# Shaping an antibody against the UPF0237 protein ENN33_10635

A glutamate in a surface loop sits among the heavy-chain loops of an antibody designed against ENN33_10635, a UPF0237 protein from Ignavibacteria. Nothing here was measured: the structures and the effects on binding all come from a predictive model.

Target sequence: MEKFPADDSTPASNELAEGRVIITSFGLNEPGIVAAITKSLSEAKCDIQDISQKLMEEFFTMIMIVDITNSPKDFKELQQELKEVAEKLNIKIYLQHEDVFRMMHRL

Starting antibody Fv: VH: EVKLDETGGGLVQPGRPMKLSCVASGFDFSRVSMNWVRQSPEKGLEWVAQILNRVYKYETYYSDSVKGRFTISRDDSKSSVYLQMNNLRAEDMGIYYCTSGRNPLQYWGQGTLVTVSA VL: DVVMTQTPLSLPVSLGDQASISCRSSQSHLDSNKYTPLHWYLQKPGQSPKLLIYKDPKRASGVPDRFSGSGSGTDFTLKISRVEAEDLGVYFCSQRLNNKTTFGGGTKLEIK

The two are predicted to dock like this:
């Protein structure tokens, strides 16, 4: 499923988003997943501020906090690029604005 | 429709303080960083100060020309940003704009004039 | 601090002409450790500045496609393919690095 549900229109819709992006990824673990994701983020000039991952046997999960303010890419462009990475790696990658993530998870 | 309304400008003597206010509407103020930018014929556009949103814990930044004399602050419950200007100098004279956004500065108010004269 | 230098200071044109405005940064925008996007603003007569181009070359909402940004490194150009009366005013480039924003000195687009 391609649909990313976190793009909530409740805030003012014509406002350029700022702040941090939460990236969640999971699937079957293979060598080089972290390297592929971080390479894509580095090429987009994103500032990776935190990474948390857990490996359970053959399963991979990771949550990243990333600042895209100085990236040449906006949220939708980055979302499309990471969708392509997810397809090549046969994993799931989801992007959410941090403030939307906090609202949805009552943080 | 986004709207930013600056108030508080006027005539002030050198060395005296002045406080500017800006009231915002048309967007979720707590999610947006805010700035003050001034404009003068001699120096053009000059960024003055920035205060980040709640996610970034309201962190503040200042241009070197005003650091230690000016304080930016905000009150999200009033959708307002403020600039406390102490020890005003002739070079501080100009039109002061309230702006929104961390980078770029997306929305701009109409400005309030600050005149520094003996 | 990063110094942004715009040329020309004044650009007289006839309506329908192509216009080209240059912005030069004292810091390379290709440095991978210090990359910063470039933005353009238009200040029409009697108005405050408005965002025109962000994260060059992206156009802000409502900006017509006759405006195009280009460039990299230290040299950036804003082109207007066919100048209209509503395009007159002062154009500023801008960037943010090390939590400080700086602007170019402005280029005034005016009728001959």

Numbering is sequential along each chain. Antibody residues are labeled heavy or light, and unlabeled residues belong to the target.

The glutamate is E18, hydrogen-bonded to heavy S33 and the backbone of heavy R102. The heavy chain also meets L16, R20 and the acidic helical pair E98 and D99. The light chain mainly faces the loop from I68 to K73, with E77 just beyond. Each step alters the parent, meaning the best design so far.

## CDR-H2 beside the acidic helix and E18

In step 1, heavy V55I is predicted to be neutral for binding. Valine rests against E98, and isoleucine, one carbon larger, also reaches D99 and R102. This wider contact brings no clear benefit on its own, so the parent keeps valine.

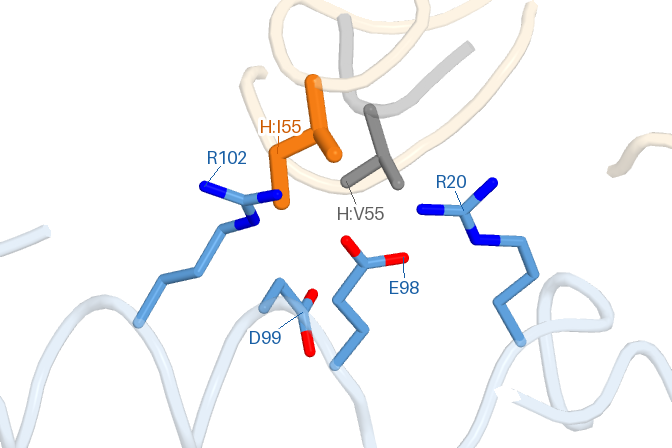
Heavy V55I near R20, E98, D99 and R102, with the old side chain gray, the new one orange and target residues blue. In every panel, a dashed line is a polar contact in that particular model; the discussion ignores those that don't recur across predictions.

In step 2, the heavy N53S variant's predicted affinity probably stays level with the parent's. Asparagine only grazes E18, while the smaller serine settles against it without forming a hydrogen bond. The replacement is not carried forward.

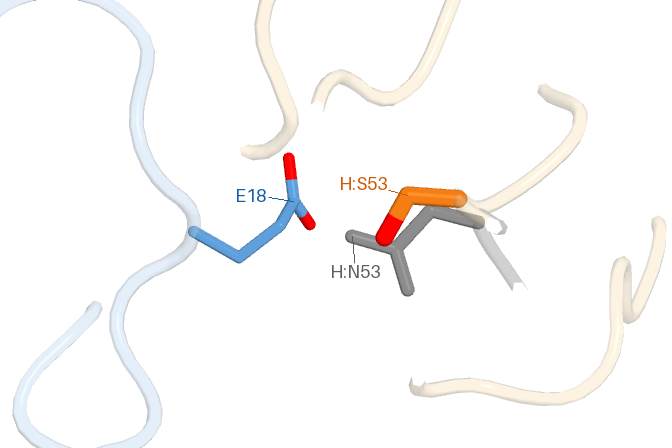
Heavy N53S beside E18.

## CDR-H3 and the light-chain face

In step 3, the heavy P104S variant is compared with the parent, and its modelled binding is inferior. Proline makes only a glancing contact with L16, yet the model cannot place the serine variant reliably. So small a contact hardly explains the result. Proline restricts the backbone and may hold CDR-H3 in a useful shape, and the parent retains it.

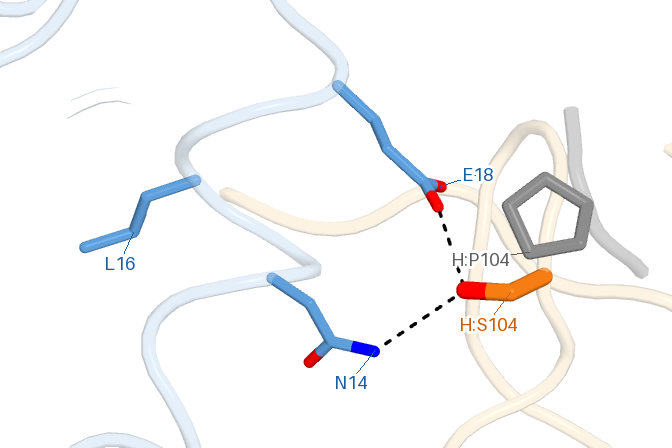
Heavy P104S near N14, L16 and E18.

Step 4 tries light P37L, and binding holds steady, according to the model. Proline lies against N70, whereas leucine also covers S71 and P72, and light K58 gains contact with D74. However, light K55 loses its hydrogen bonds to the backbone of I68 and K73. The gains and losses may cancel, and proline stays.

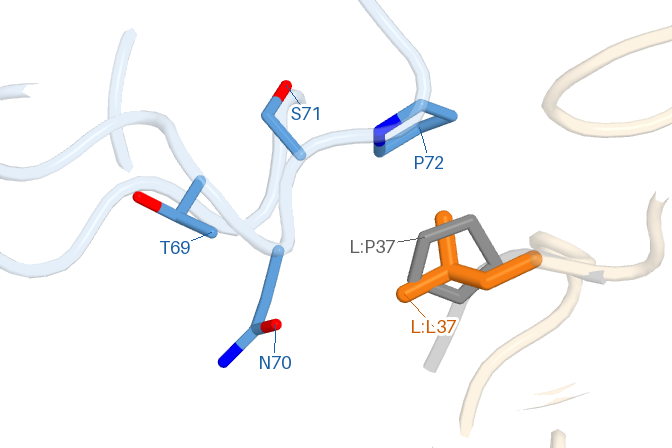
Light P37L beside T69, N70, S71 and P72.

In step 5, the variant with heavy R31Y, light Y35D and light K55E is predicted to be a far weaker binder than the parent. In the parent, heavy R31 forms a salt bridge with D99, light Y35 lies against K45, N70 and P72, and light K55 hydrogen-bonds to the loop backbone.

The variant has no dependable pose to inspect. Tyrosine cannot form that salt bridge, aspartate lacks the ring, and glutamate cannot donate hydrogen bonds to backbone carbonyls. Any of these could contribute, and none is kept.

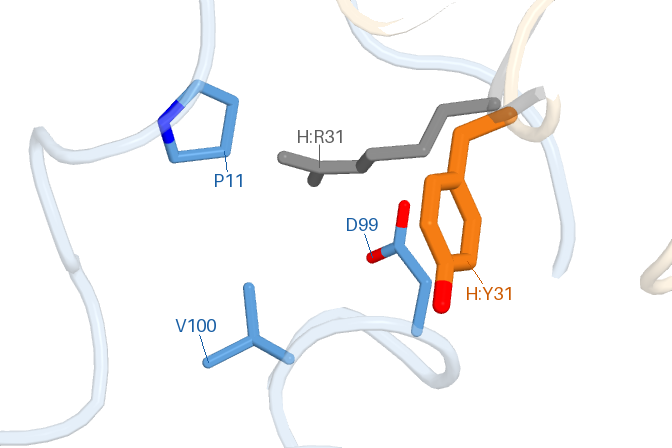
Heavy R31Y near P11, D99 and V100, with the variant laid onto the parent's pose.

## The heavy-chain loops and their light-chain neighbors

In step 6, combining heavy V55I, heavy S100T and light R96Y is predicted to be strongly favorable for binding. Heavy I55 touches R20 and D99 as well as E98. Heavy T100 brushes L16, where serine made no consistent contact, and light Y96 skims T69 and N70, where arginine skimmed only N70.

Nearby, heavy N103 gains a hydrogen bond to the T69 backbone, and heavy R102 comes to rest against E18. The heavy R102 salt bridge with D67 is lost, as is the light K55 bond to I68. Since heavy V55I alone changed little, the benefit probably involves one or both of the other replacements, perhaps through a resettling of CDR-H3. All three enter the new parent.

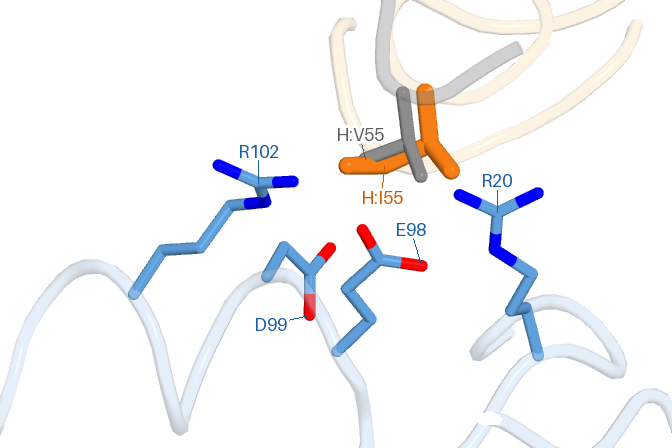
Heavy V55I among R20, E98, D99 and R102.

In step 7, with heavy R31H, heavy I55K and light P37T, predicted affinity probably sinks far below the parent's. Heavy H31 still touches D99, but a hydrogen bond takes the place of the salt bridge. Heavy K55 forms salt bridges with E98 and D99, while also bringing its positive charge close to the target's R102.

Light T37 only skims the loop where proline sat against N70, and heavy N103 loses its hydrogen bond to N70. The causes cannot be separated, but new salt bridges clearly do not guarantee a better design. The parent is unchanged.

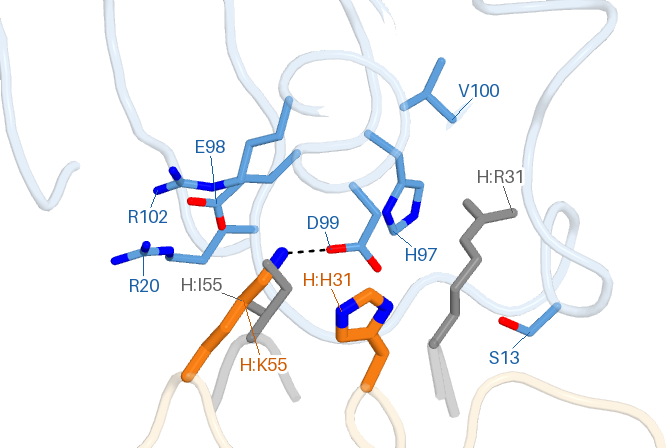
Heavy R31H and heavy I55K near R20, E98, D99 and R102.

In step 8, a variant carrying heavy Y56R, heavy T100S and light Y96N shows inferior computed binding. Heavy Y56 lies against R20 and hydrogen-bonds to D67. Arginine makes a salt bridge with D67 but puts like charge beside R20, so an uncharged ring may suit this mixed patch better.

Heavy S100 also gives up the faint L16 contact, and light N96 brushes only N70. Both undo changes from step 6, so the decline cannot be pinned on arginine. The variant is set aside.

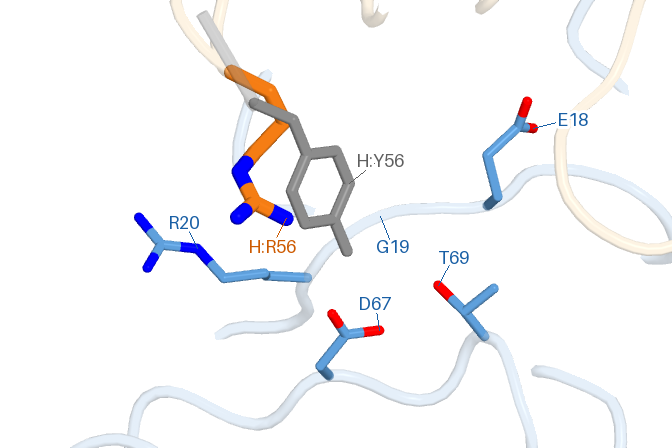
Heavy Y56R near E18, G19, R20, D67 and T69.

## CDR-H1 around L16

Step 9 tries heavy G26I, heavy V32I and heavy R102V together, and binding drops in the model. The slight contact of heavy G26 with A12 disappears. Heavy I32 meets L16 as valine did, but heavy F27 loses its contact with that leucine. Heavy V102 merely grazes T69, where arginine lay against E18.

Added bulk may disturb CDR-H1, or shortening heavy R102 may remove useful support. None of these replacements is retained.

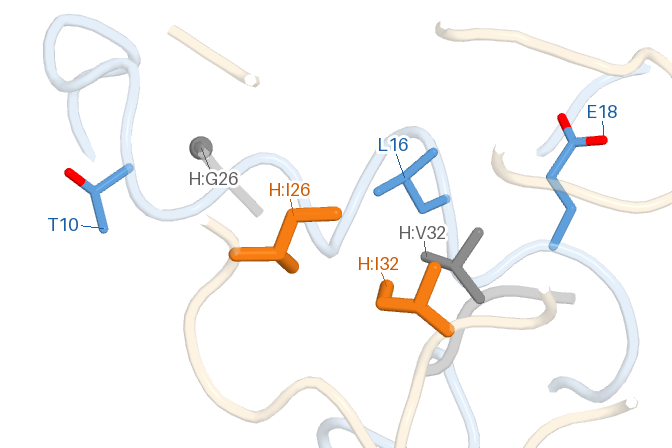
Heavy V32I and heavy G26I near T10, L16 and E18.

In step 10, the heavy F27W variant is expected to bind about as well as the parent. Either aromatic ring rests against L16, a natural partner for a hydrophobic surface. Heavy Q106 trades its L16 contact for a hydrogen bond to the E15 backbone. The larger ring fits without evident gain, so phenylalanine stays.

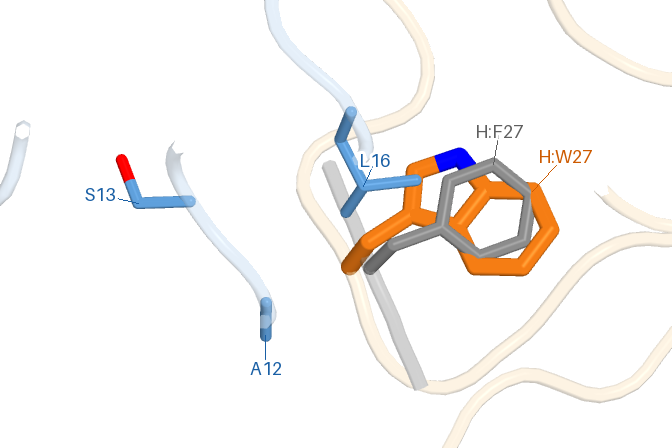
Heavy F27W beside A12, S13 and L16.

## CDR-H2 along E18 and R20

In step 11, heavy N53S is predicted to be favorable for binding. Asparagine now lies against E18, and serine keeps that contact while adding a hydrogen bond. Heavy I55 also gains contact with E18, as heavy R102 loses it.

The same replacement was neutral in step 2, where the hydrogen bond did not form. The changes from step 6 may have positioned the short hydroxyl side chain to reach the glutamate. A replacement's value can therefore depend on its background. Heavy S53 joins the parent.

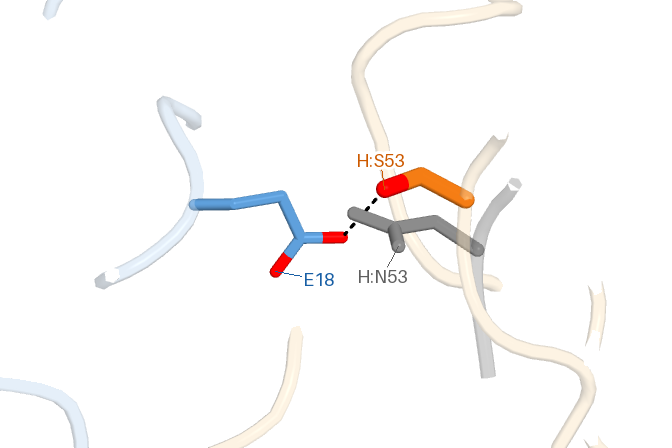
Heavy N53S next to E18.

In step 12, with heavy Y56V, heavy T100I and light Y35H, modelled affinity probably falls far below the parent's. Heavy Y56 covers E18 and R20 and hydrogen-bonds to D67 and the R20 backbone. Valine, short and without a hydroxyl, only grazes E18. Light H35 keeps no consistent contact, where tyrosine lay against K45 and P72.

Heavy I100 does meet L16 more fully, heavy R31 gains a backbone hydrogen bond with E18, and light T36 takes over the N70 contact from light P37. Heavy I55, however, leaves E18. Losing the tyrosines plausibly outweighs the gains, though neither loss is tested alone. The parent stands.

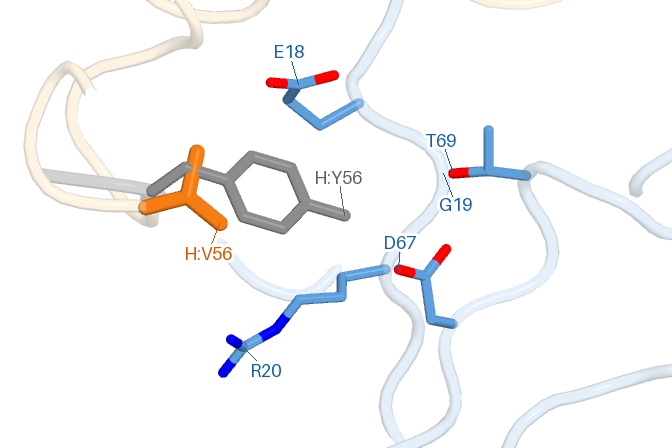
Heavy Y56V near E18, G19, R20, D67 and T69.

In step 13, the heavy I55H variant's computed binding is far inferior to the parent's. Isoleucine spans E18, E98 and D99, whereas histidine hydrogen-bonds to R20 and Q49 in a shifted pose.

Heavy F27 and heavy V32 come away from L16, heavy S53 no longer rests against E18, and heavy D28 approaches the like-charged D99. Small light-chain gains at T69 and D74 do not compensate. The polar ring seems to find its partners at the expense of the wider fit, so isoleucine remains.

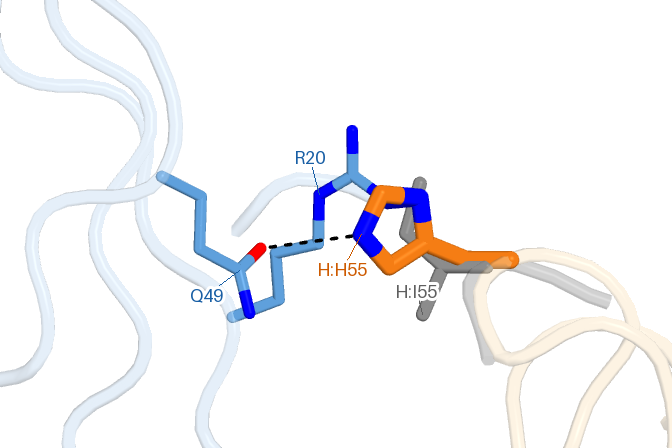
Heavy I55H with R20 and Q49, with the parent laid onto the variant's pose.

## The acidic flanks at E77 and D99

Step 14 tries light K58V, and predicted binding drops sharply. Lysine hydrogen-bonds to the P72 backbone and forms a salt bridge with E77, while the valine variant cannot be positioned with any certainty. Valine has neither the reach nor the charge for those interactions, which suggests that this lysine anchors the light chain. It stays in the parent.

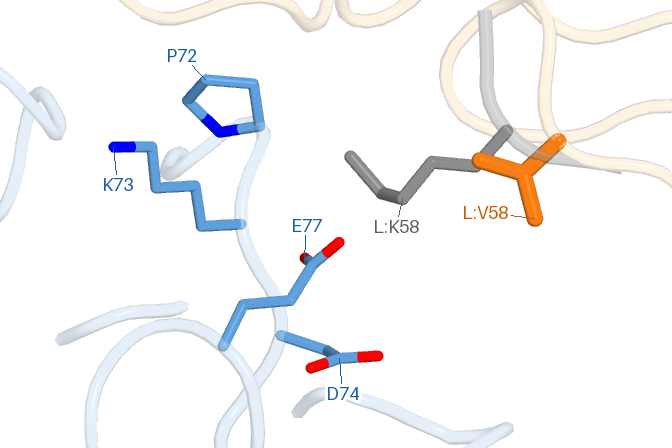
Light K58V near P72, K73, D74 and E77.

In step 15, the heavy I55S variant is predicted to be a weaker binder than the parent. Serine offers a hydrogen bond to D99 in place of isoleucine's broad contact with E18, E98 and D99. Heavy S53 also loses its hydrogen bond to E18. A branched hydrophobic side chain may both fill this space and steady its neighbor, so isoleucine is kept.

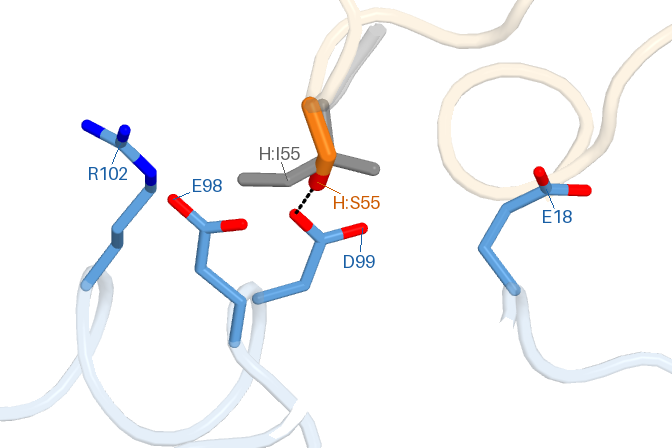
Heavy I55S near E18, E98, D99 and R102.

## What this target asks of a binder

The best design is the one from step 11, carrying heavy N53S, heavy V55I, heavy S100T and light R96Y. Its predicted binding is far better than the starting antibody's, and the model is moderately confident in its interface.

Final sequence: VH: EVKLDETGGGLVQPGRPMKLSCVASGFDFSRVSMNWVRQSPEKGLEWVAQILSRIYKYETYYSDSVKGRFTISRDDSKSSVYLQMNNLRAEDMGIYYCTTGRNPLQYWGQGTLVTVSA VL: DVVMTQTPLSLPVSLGDQASISCRSSQSHLDSNKYTPLHWYLQKPGQSPKLLIYKDPKRASGVPDRFSGSGSGTDFTLKISRVEAEDLGVYFCSQYLNNKTTFGGGTKLEIK

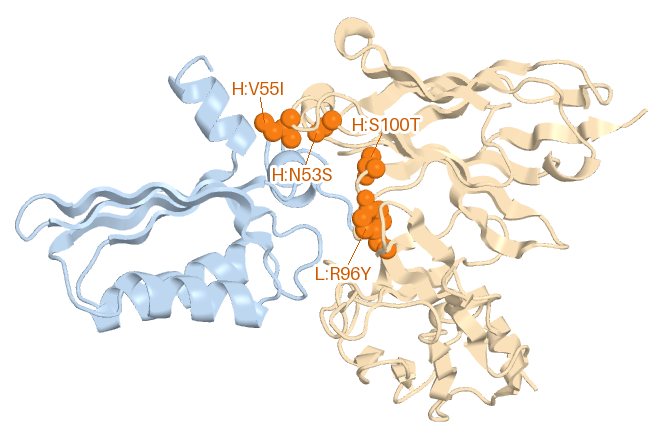
The final complex, with the target pale blue, the antibody pale orange and side chains that differ from the start shown as orange spheres.

At E18, the predictions favor small hydrogen-bond donors, supplied by heavy S33 and heavy S53. Beside them, heavy position 55 suits a branched hydrophobic residue, while histidine and serine fare worse. L16 is covered by heavy V32 and an aromatic ring at heavy position 27. Heavy T100 and light Y96 are best kept together, since their contributions were never separated.

Along the loop from T69 to K73 and at E77, the favored design uses heavy N103 and light K55 for hydrogen bonds, and the long, positive light K58 for a salt bridge. It also keeps heavy R31 opposite D99, heavy Y56 across R20 and D67, and light Y35 against K45 and P72. Of these residues, only light K58 was replaced on its own, so the evidence for the rest is less direct.

The predictions argue against removing that lysine, exchanging heavy P104 for serine, or giving up broad contact for an isolated hydrogen bond. They also suggest caution with positive charges aimed at acidic residues that have R20 or R102 as a neighbor.